Side-chain swaps in a minibinder against a cupin domain protein

The site on this target, a cupin domain-containing protein from Undibacterium, posed a problem of mixed chemistry. Its strands presented nonpolar side chains close to both lysines and a glutamate, so a binder had to cover an oily surface while accommodating charges of either sign. All structures and outcomes described here were predicted by a structural model, and although plausible, none was verified by experiment.

Target sequence: MAIPYLQSGQVCSVLPADVATDTLQSLALFKDPHLEVIRMVLPAGKTIPPHHVNGPITIHCLAGEVAVKSEQQTYSLDAGDLQYFAGGVEHQLEAMQASVLLVSIVLIPSSAS

Starting binder sequence: QRERERERERRRKEAREMIREAMEDPRLNALRIFIILEQVEAYPEKESLDLLEKLLKKKKSPKNDFEQLKKIRKKLQ

Predicted starting complex, target first:
Amino acid sequence: MAIPYLQSGQVCSVLPADVATDTLQSLALFKDPHLEVIRMVLPAGKTIPPHHVNGPITIHCLAGEVAVKSEQQTYSLDAGDLQYFAGGVEHQLEAMQASVLLVSIVLIPSSAS
Amino acid sequence: QRERERERERRRKEAREMIREAMEDPRLNALRIFIILEQVEAYPEKESLDLLEKLLKKKKSPKNDFEQLKKIRKKLQ
């Protein structure tokens, strides 16, 4: 059985002090109709290819360092840094060292027919 | 050795479950697809690859995702 989503009111440690980053795994911590929060664990050199999400997204670096590329600019996120993108803004990531990111996504309902 | 095999079996089951949940999720995002692709690549099996192909088709995923799927299938053979 996969690790279950957090239920309302539950607490988890996103970056447990006693766990090495190379044993931690990426997973959605929870998803409800409006919000999804994901822990991304990236080994050094790992890339996330260019992508976007429909709603606003934040990328919070909890450990390590990632380079984020968007619209011909490159940004560096160290531990403690947070970056925001509006919905639809394309970005890609590269882990410059083993990194843990907390990603929050506002889920925009589809108006598709 | 036995613990490693049980872990790999667990991870394969998790991948199948993630794909089935994603099939029914109208608000699936690209990062969830990336996580699924990464886990299927780490723990490949025919059932997961077949399910993933259906997911990528249903969600009209970019060419890069299908190219990664093809690479994983080739490694499994």
């Amino acid at each position: 059985m996969a690790i279950p989503y957090l239920q309302s009111g539950q607490v988890c440690s996103v970056l447990p002090a006693d766990v090495a980053t190379d044993t931690l795994q990426s997973l959605a911590l929870f998803k409800d109709p409006h919000l999804e929060v994901i822990r991304m664990v990236l080994p050094a050199g790992k890339t996330i290819p260019p992508h976007h999400v429909n709603g606003p997204i934040t990328i919070h670096c909890l450990a390590g360092e990632v380079a984020v590329k968007s619209e011909q600019q490159t940004y560096s996120l160290d531990a403690g840094d947070l970056q925001y993108f509006a919905g639809g803004v394309e970005h890609q990531l590269e882990a410059m060292q083993a990194s843990v990111l907390l990603v929050s996504i506002v889920l925009i309902p589809s108006s598709a027919s | 050795q036995r613990e490693r095999e049980r872990e790999r079996e667990r991870r394969r089951k998790e991948a199948r479950e993630m794909i089935r949940e994603a099939m029914e999720d109208p608000r699936l995002n690209a990062l969830r697809i990336f996580i699924i692709l990464e886990q299927v690549e780490a723990y490949p099996e025919k059932e997961s690859l077949d399910l993933l192909e259906k997911l990528l088709k249903k969600k009209k995923s970019p060419k890069n995702d299908f190219e990664q799927l093809k690479k994983i299938r080739k490694k499994l053979q």

The 77-residue binder initially laid L31, F34 and I35 of its second helix across the target's I38, M40 and I48. Each mutant was compared with the working design, the best found up to that point, and every swap refers to the binder.

When E17->W/R32->Y was modeled, the complex was destabilized. E17, in the first helix, had touched target M1, while R32, in the second, had made a salt bridge to target E36 and a hydrogen bond to target Y5. With aromatic rings at both positions the binder could not be placed reliably, so neither swap could be assessed separately.

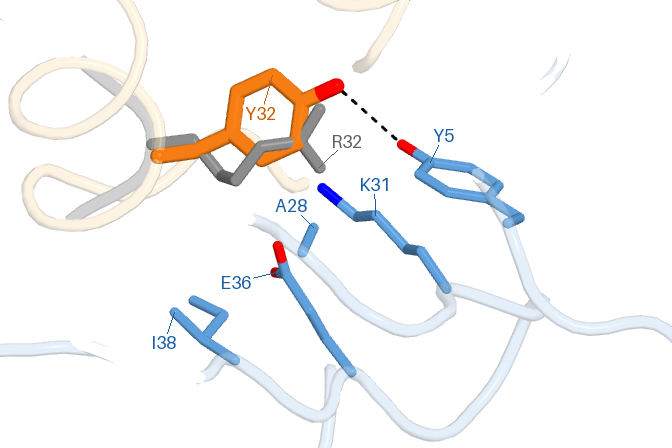
R32->Y near target Y5, K31, E36 and I38, with the old side chain in gray, the new one in orange and target residues in blue. Here and below, any dashes link polar atoms that lie close in one sampled model; the text goes by what most predictions agree on, which may be fewer bonds.

R27->L/A30->S/L31->R appeared to impair predicted binding, and again no dependable arrangement emerged. Originally, loop residue R27 had hydrogen-bonded to the target's K31 and P33, A30 had met its H51, and L31 had sat among its I38, I48, H51 and V103. Putting a charge into that largely nonpolar hollow was a plausible cost.

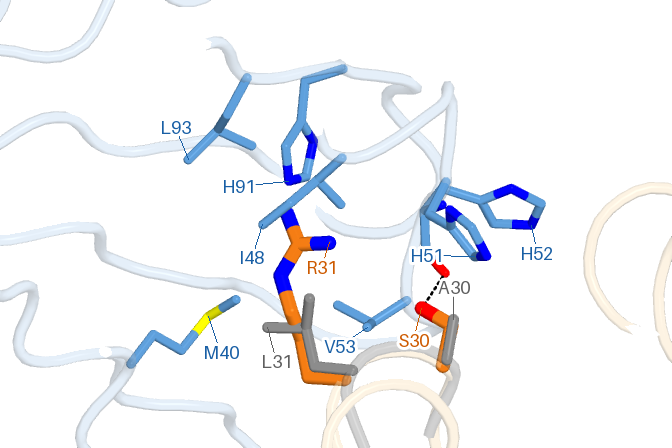
L31->R and A30->S near target M40, I48, H51 and V53.

R32->D/D65->F raised predicted binding greatly and gave a new working design. Arginine 32 had paired with target E36 but lay close to the like-charged target K31. Aspartate reversed this, bridging to the lysine while sitting near the glutamate. Position 65, in the fourth helix, made no lasting contact before or after, so the new charge pairing was the likelier cause, although it was not tested alone.

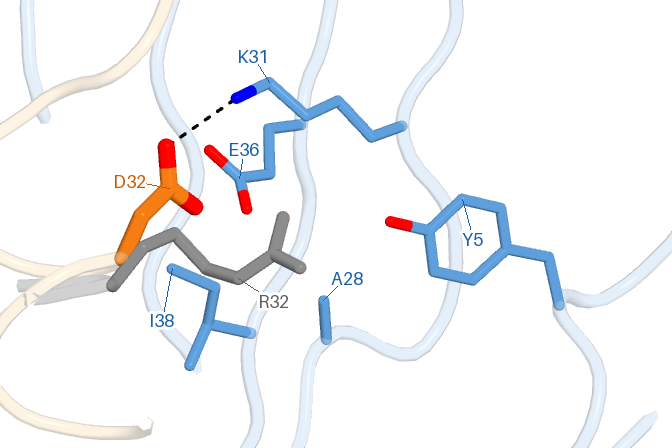
R32->D near target K31, E36 and I38.

The D32->Y/F34->W mutant was predicted to bind far less tightly than the working design. Tyrosine removed the charge that paired with target K31, and tryptophan enlarged a ring that had fitted against target I48, P49 and H51. The binder's position became too uncertain for new contacts to be read.

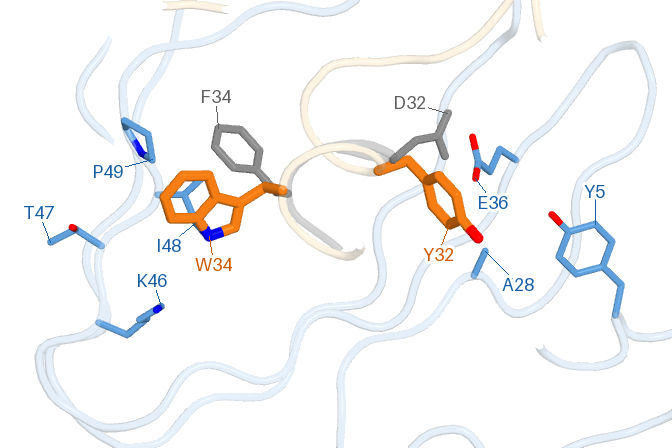
F34->W and D32->Y near target E36, K46, I48 and P49.

For R27->T/I35->V/Q39->N, the model indicated improved binding, and all three swaps were carried forward. T27 kept the backbone hydrogen bond to target K31 and added another bond to that residue, while removing a positive charge from its vicinity. The smaller V35 still touched target L27 and I38. Q39 had made no steady contact, whereas the shorter N39 hydrogen-bonded to target Q25 and the backbone of S26. The new polar contacts may together have accounted for the gain.

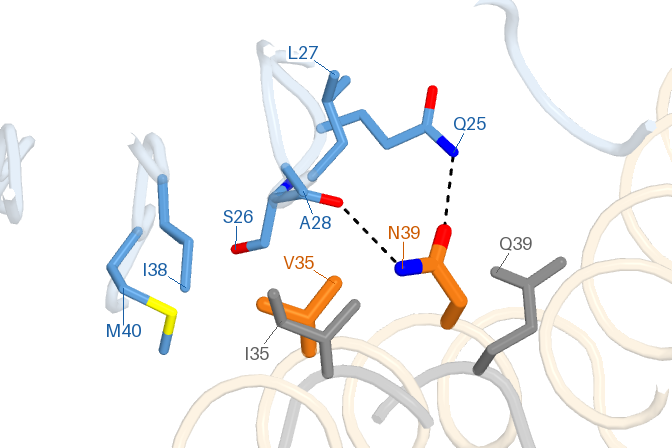
I35->V and Q39->N near target Q25, S26, L27 and I38.

Modeling N29->K/L31->Y/D32->E strongly destabilized the complex. Loop residue N29 had hydrogen-bonded to target E36 and touched V53, but lysine only grazed the surface. Y31 reached more target residues than leucine had, with hydrogen bonds to H51 and H91, and E32 kept the salt bridge to target K31. Neither the added contacts nor the retained charge was enough to rescue this combination.

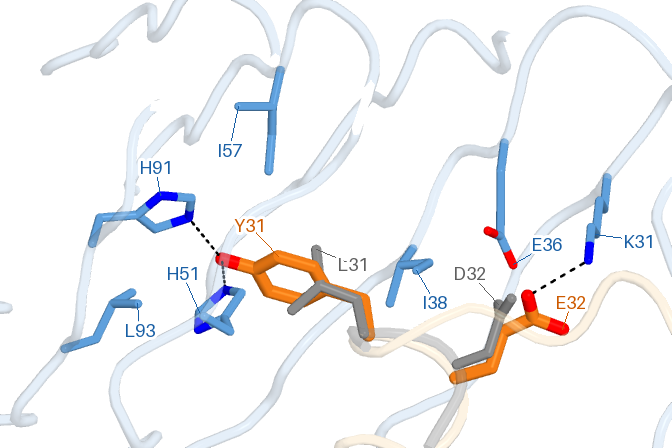
L31->Y and D32->E near target K31, E36, I38, H51 and H91.

V35->I/N39->E seemed to weaken binding in the model. Isoleucine touched the same target L27 and I38 as valine, but E39 only brushed target Q25 and lost both of the asparagine's hydrogen bonds. The first helix also lost contacts with target M1, I3 and Q25. Of the two swaps, the one at 39 changed the interface more visibly.

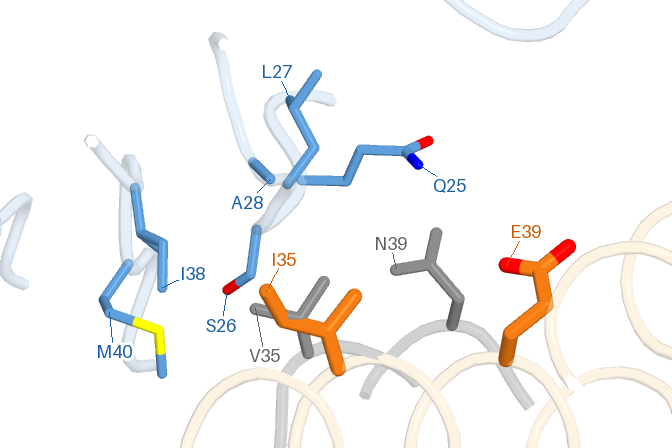
V35->I and N39->E near target Q25, S26, L27 and I38.

S61->A/N64->Q kept predicted binding about steady and was not adopted. Loop position 61 stayed clear of the target. In the fourth helix, Q64 reproduced the asparagine's contact with target P49 and its hydrogen bond to the backbone of P50, suggesting that either amide could reach.

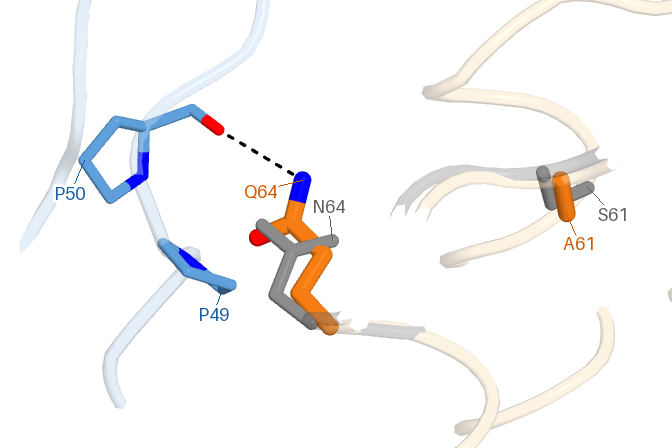
N64->Q and S61->A with target P49 and P50.

The D32->G/E41->R mutant was expected to bind much more weakly. Glycine gave up the salt bridge to target K31, and it generally favors helices poorly. E41, farther along the second helix, had paired with target K46, where arginine now set one positive charge beside another. Both lysines thus lost an acidic partner at once.

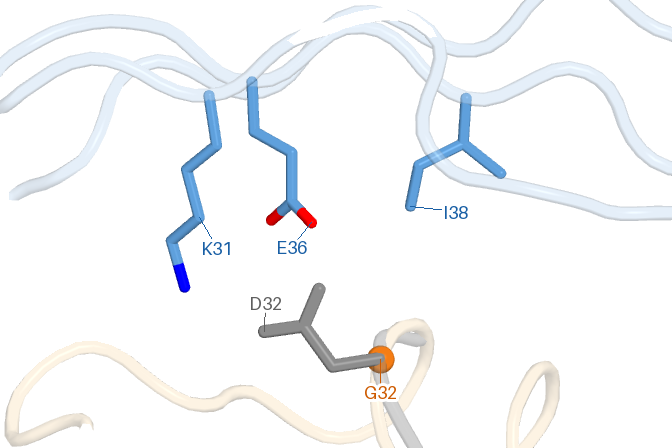
D32->G near target K31, E36 and I38.

The prediction for E21->D/D32->I was severely impaired binding. In the first helix, E21 had rested against target M1 and hydrogen-bonded to the backbone of A2, but the shorter aspartate scarcely reached M1. I32 touched target E36 and I38 yet offered no charge to K31, which also lost its bond to the backbone of binder T27. Nonpolar contact seemed a poor substitute here.

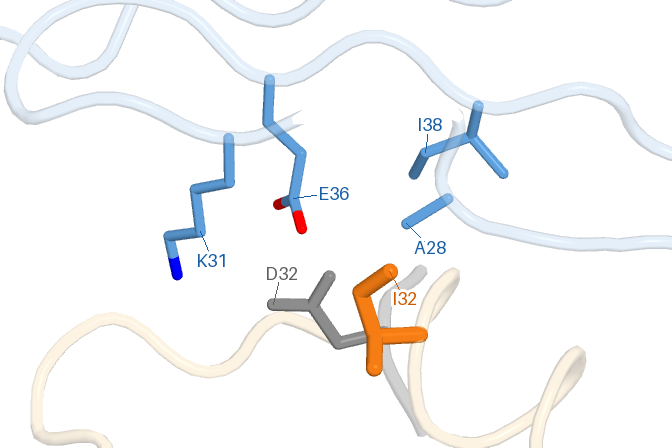
D32->I near target A28, K31, E36 and I38.

When N29->I/D32->Q was modeled, the complex became much less stable. I29 lay against target V53 and I105 but could not keep the hydrogen bond to E36. Q32 hydrogen-bonded to both target K31 and E36, in place of the salt bridge. Although this relieved the proximity of two acids, the neutral pair apparently did not repay what had been lost.

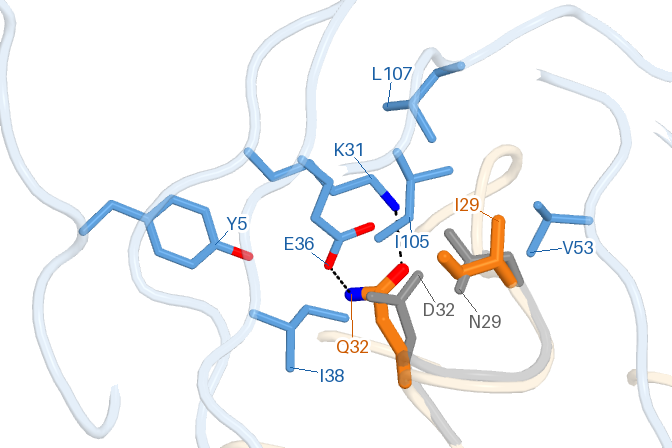
N29->I and D32->Q near target K31, E36, V53 and I105.

L28->A/E41->K appeared to impair predicted binding greatly. Loop position 28 only skimmed target K31 with either side chain, whereas K41 turned the salt bridge with target K46 into a meeting of like charges. As with arginine at 41, binder F34 also lost touch with target H51. Charge reversal was the probable cause, this time with D32 intact.

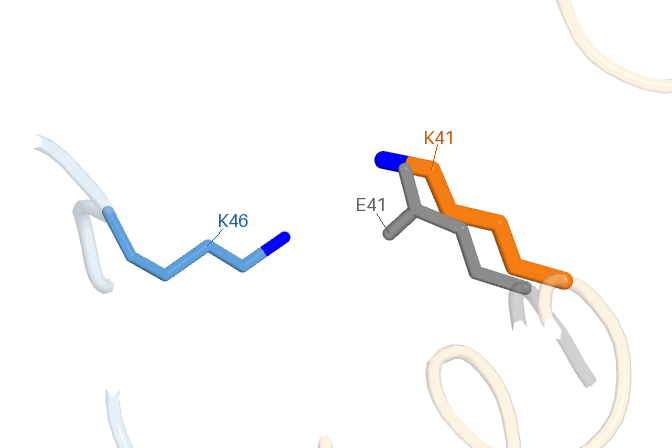
E41->K beside target K46.

E14->I/N39->M left predicted binding essentially level, and the working design stood. I14, in the first helix, added target A2 to the glutamate's contact with I3. M39 lost the hydrogen bonds to target Q25 and S26, while binder E38 formed new ones to S26 and gave up its salt bridge to K46. Gains and losses may have cancelled, so N39 was not indispensable.

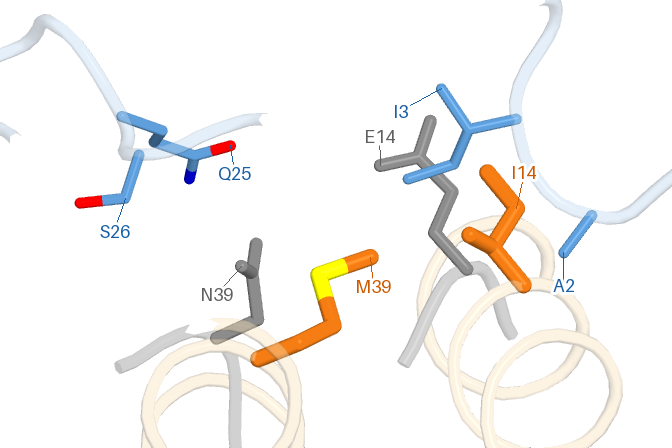
E14->I and N39->M near target A2, I3, Q25 and S26.

The A30->M/F34->D mutant was predicted to bind less tightly. M30 touched target H51 as alanine had. D34 reached only target I48, giving up the ring's contacts with P49 and H51, and binder N64 lost its bond to target P50. A small charged group was presumably ill suited to covering this surface.

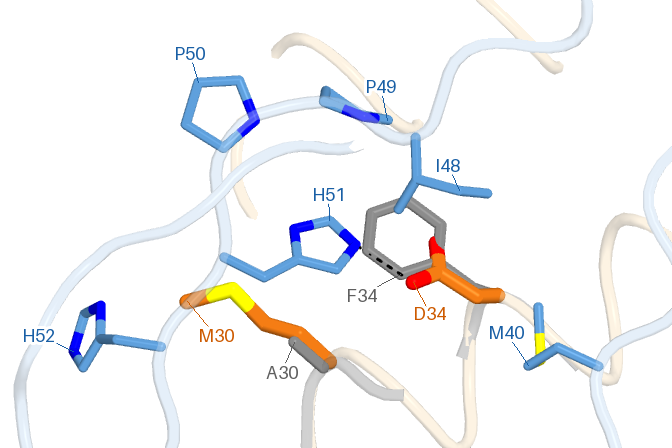
F34->D and A30->M near target I48, P49, P50 and H51.

For L37->Y/Q68->L, the model returned improved binding, and this mutant became the working design. Position 37, in the second helix, had no lasting target contact with either side chain. In the fourth helix, Q68 had hardly reached target P49, whereas leucine settled against it, a natural match for the nonpolar proline ring. Binder L31 also exchanged target H51 for I57, so an indirect contribution from Y37 remained possible.

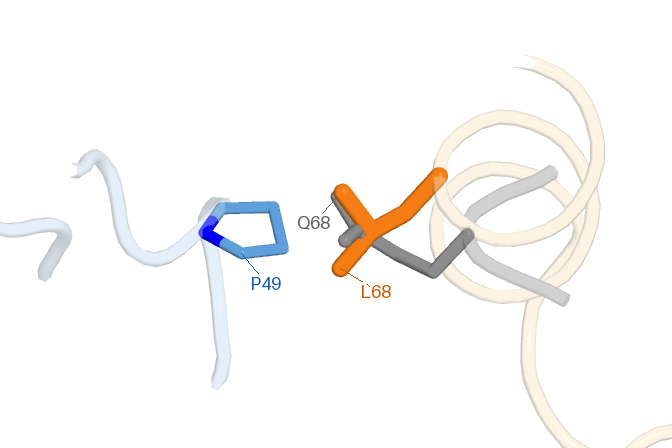
Q68->L beside target P49.

Modeling A30->P/E45->D left the complex largely unaffected, and neither swap was kept. P30 preserved the contact with target H51, probably tolerated because proline fits well at the start of a helix. Loop position 45 remained away from the target.

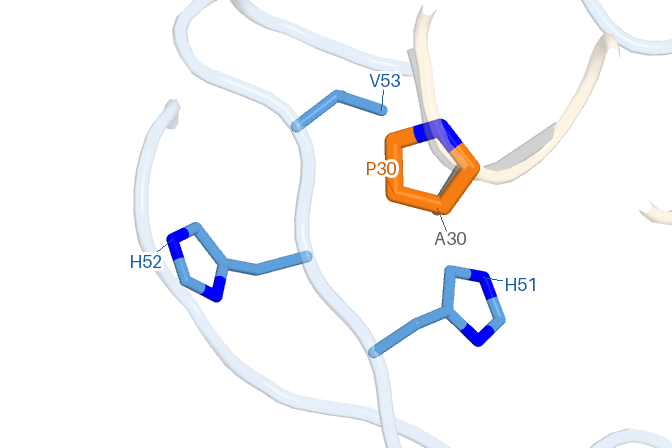
A30->P near target H51, H52 and V53.

E38->Q/N64->T appeared to reduce computed binding. Binder E38 had lain against target S26, L42 and K46, forming a salt bridge with the last. Glutamine instead hydrogen-bonded to target S26 and the backbone of V41. The shorter T64 lost the bond to target P50, and binder L31 left target I38 and I57. Any of these losses could have contributed.

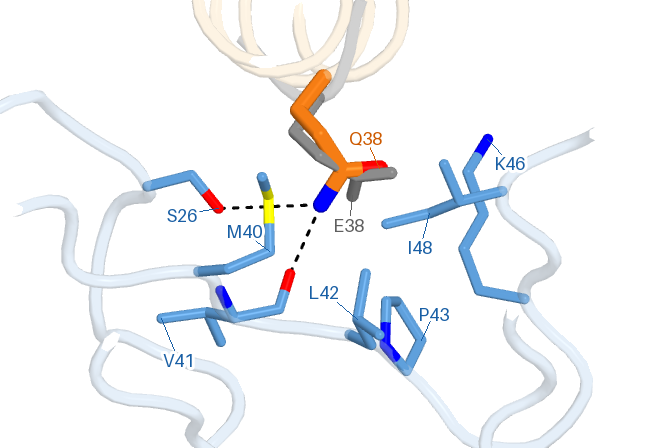
E38->Q near target S26, V41, L42 and K46.

E14->D/N39->L lowered predicted binding. E14 had touched target I3 and hydrogen-bonded to Q25, but the shorter aspartate met only A2. L39 made no steady contact, so target Q25 lost both hydrogen-bonding partners. Binder E38 again bonded to target S26, as it had alongside M39, but this time there was no isoleucine at 14 that might have offset the loss.

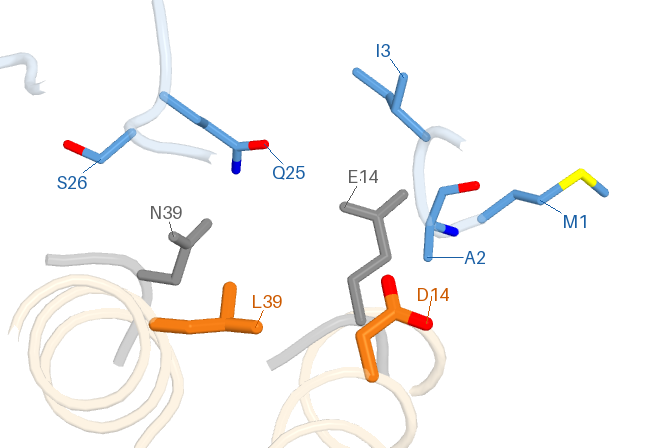
E14->D and N39->L near target A2, I3, Q25 and S26.

The E17->W/N29->K mutant was expected to bind far less tightly. W17 touched target A2 just as glutamate had. K29 lost the hydrogen bond to target E36 and the contact with V53, and formed no salt bridge despite its complementary charge. Binder L31 also withdrew from target I38 and I57. Lysine may have been too long for this position, although it was never tested alone.

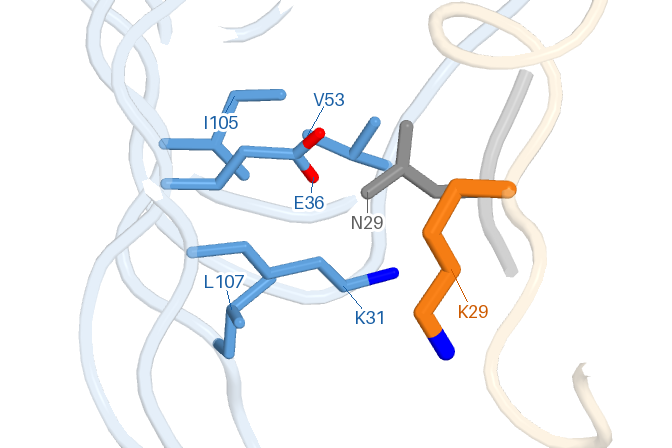
N29->K near target K31, E36, V53 and I105.

The best design overall carried R27->T/R32->D/I35->V/L37->Y/Q39->N/D65->F/Q68->L. It was predicted to bind far better than the starting binder, with a confidently modeled interface in which F65 had come to touch target H51.

Final binder sequence: QRERERERERRRKEAREMIREAMEDPTLNALDIFVIYENVEAYPEKESLDLLEKLLKKKKSPKNFFELLKKIRKKLQ

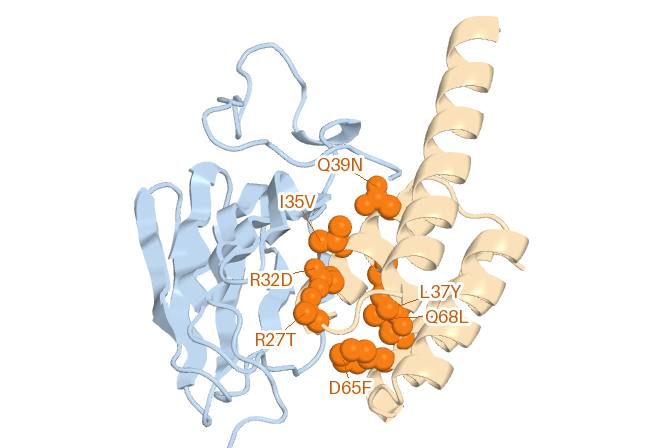
The whole final complex, with the target in pale blue, the binder in pale orange and side chains that differ from the start as orange spheres.

Since the swaps always came in groups, preferences at single positions remained inferences. The predictions favored a nonpolar center on the binder's second helix, with L31 against target I38, I57 and I105, F34 over target I48, P49 and H51, and V35 beside target L27 and M40. Around it they favored acids facing the target's lysines, namely D32 at K31, and E38 and E41 at K46. Short polar side chains suited the margins, with T27 at target K31, N29 at target E36 and, less strictly, N39 at target Q25 and S26. From the flanking helices, the favored contacts were E21 at the target's N-terminus, an amide at 64 reaching target P50, and leucine at 68 against target P49.

Position 30 tolerated alanine or proline. The predictions disfavored mutants that replaced D32 or N29, put a positive charge at 41, introduced a charge at 31 or 34, or enlarged either of those two central residues.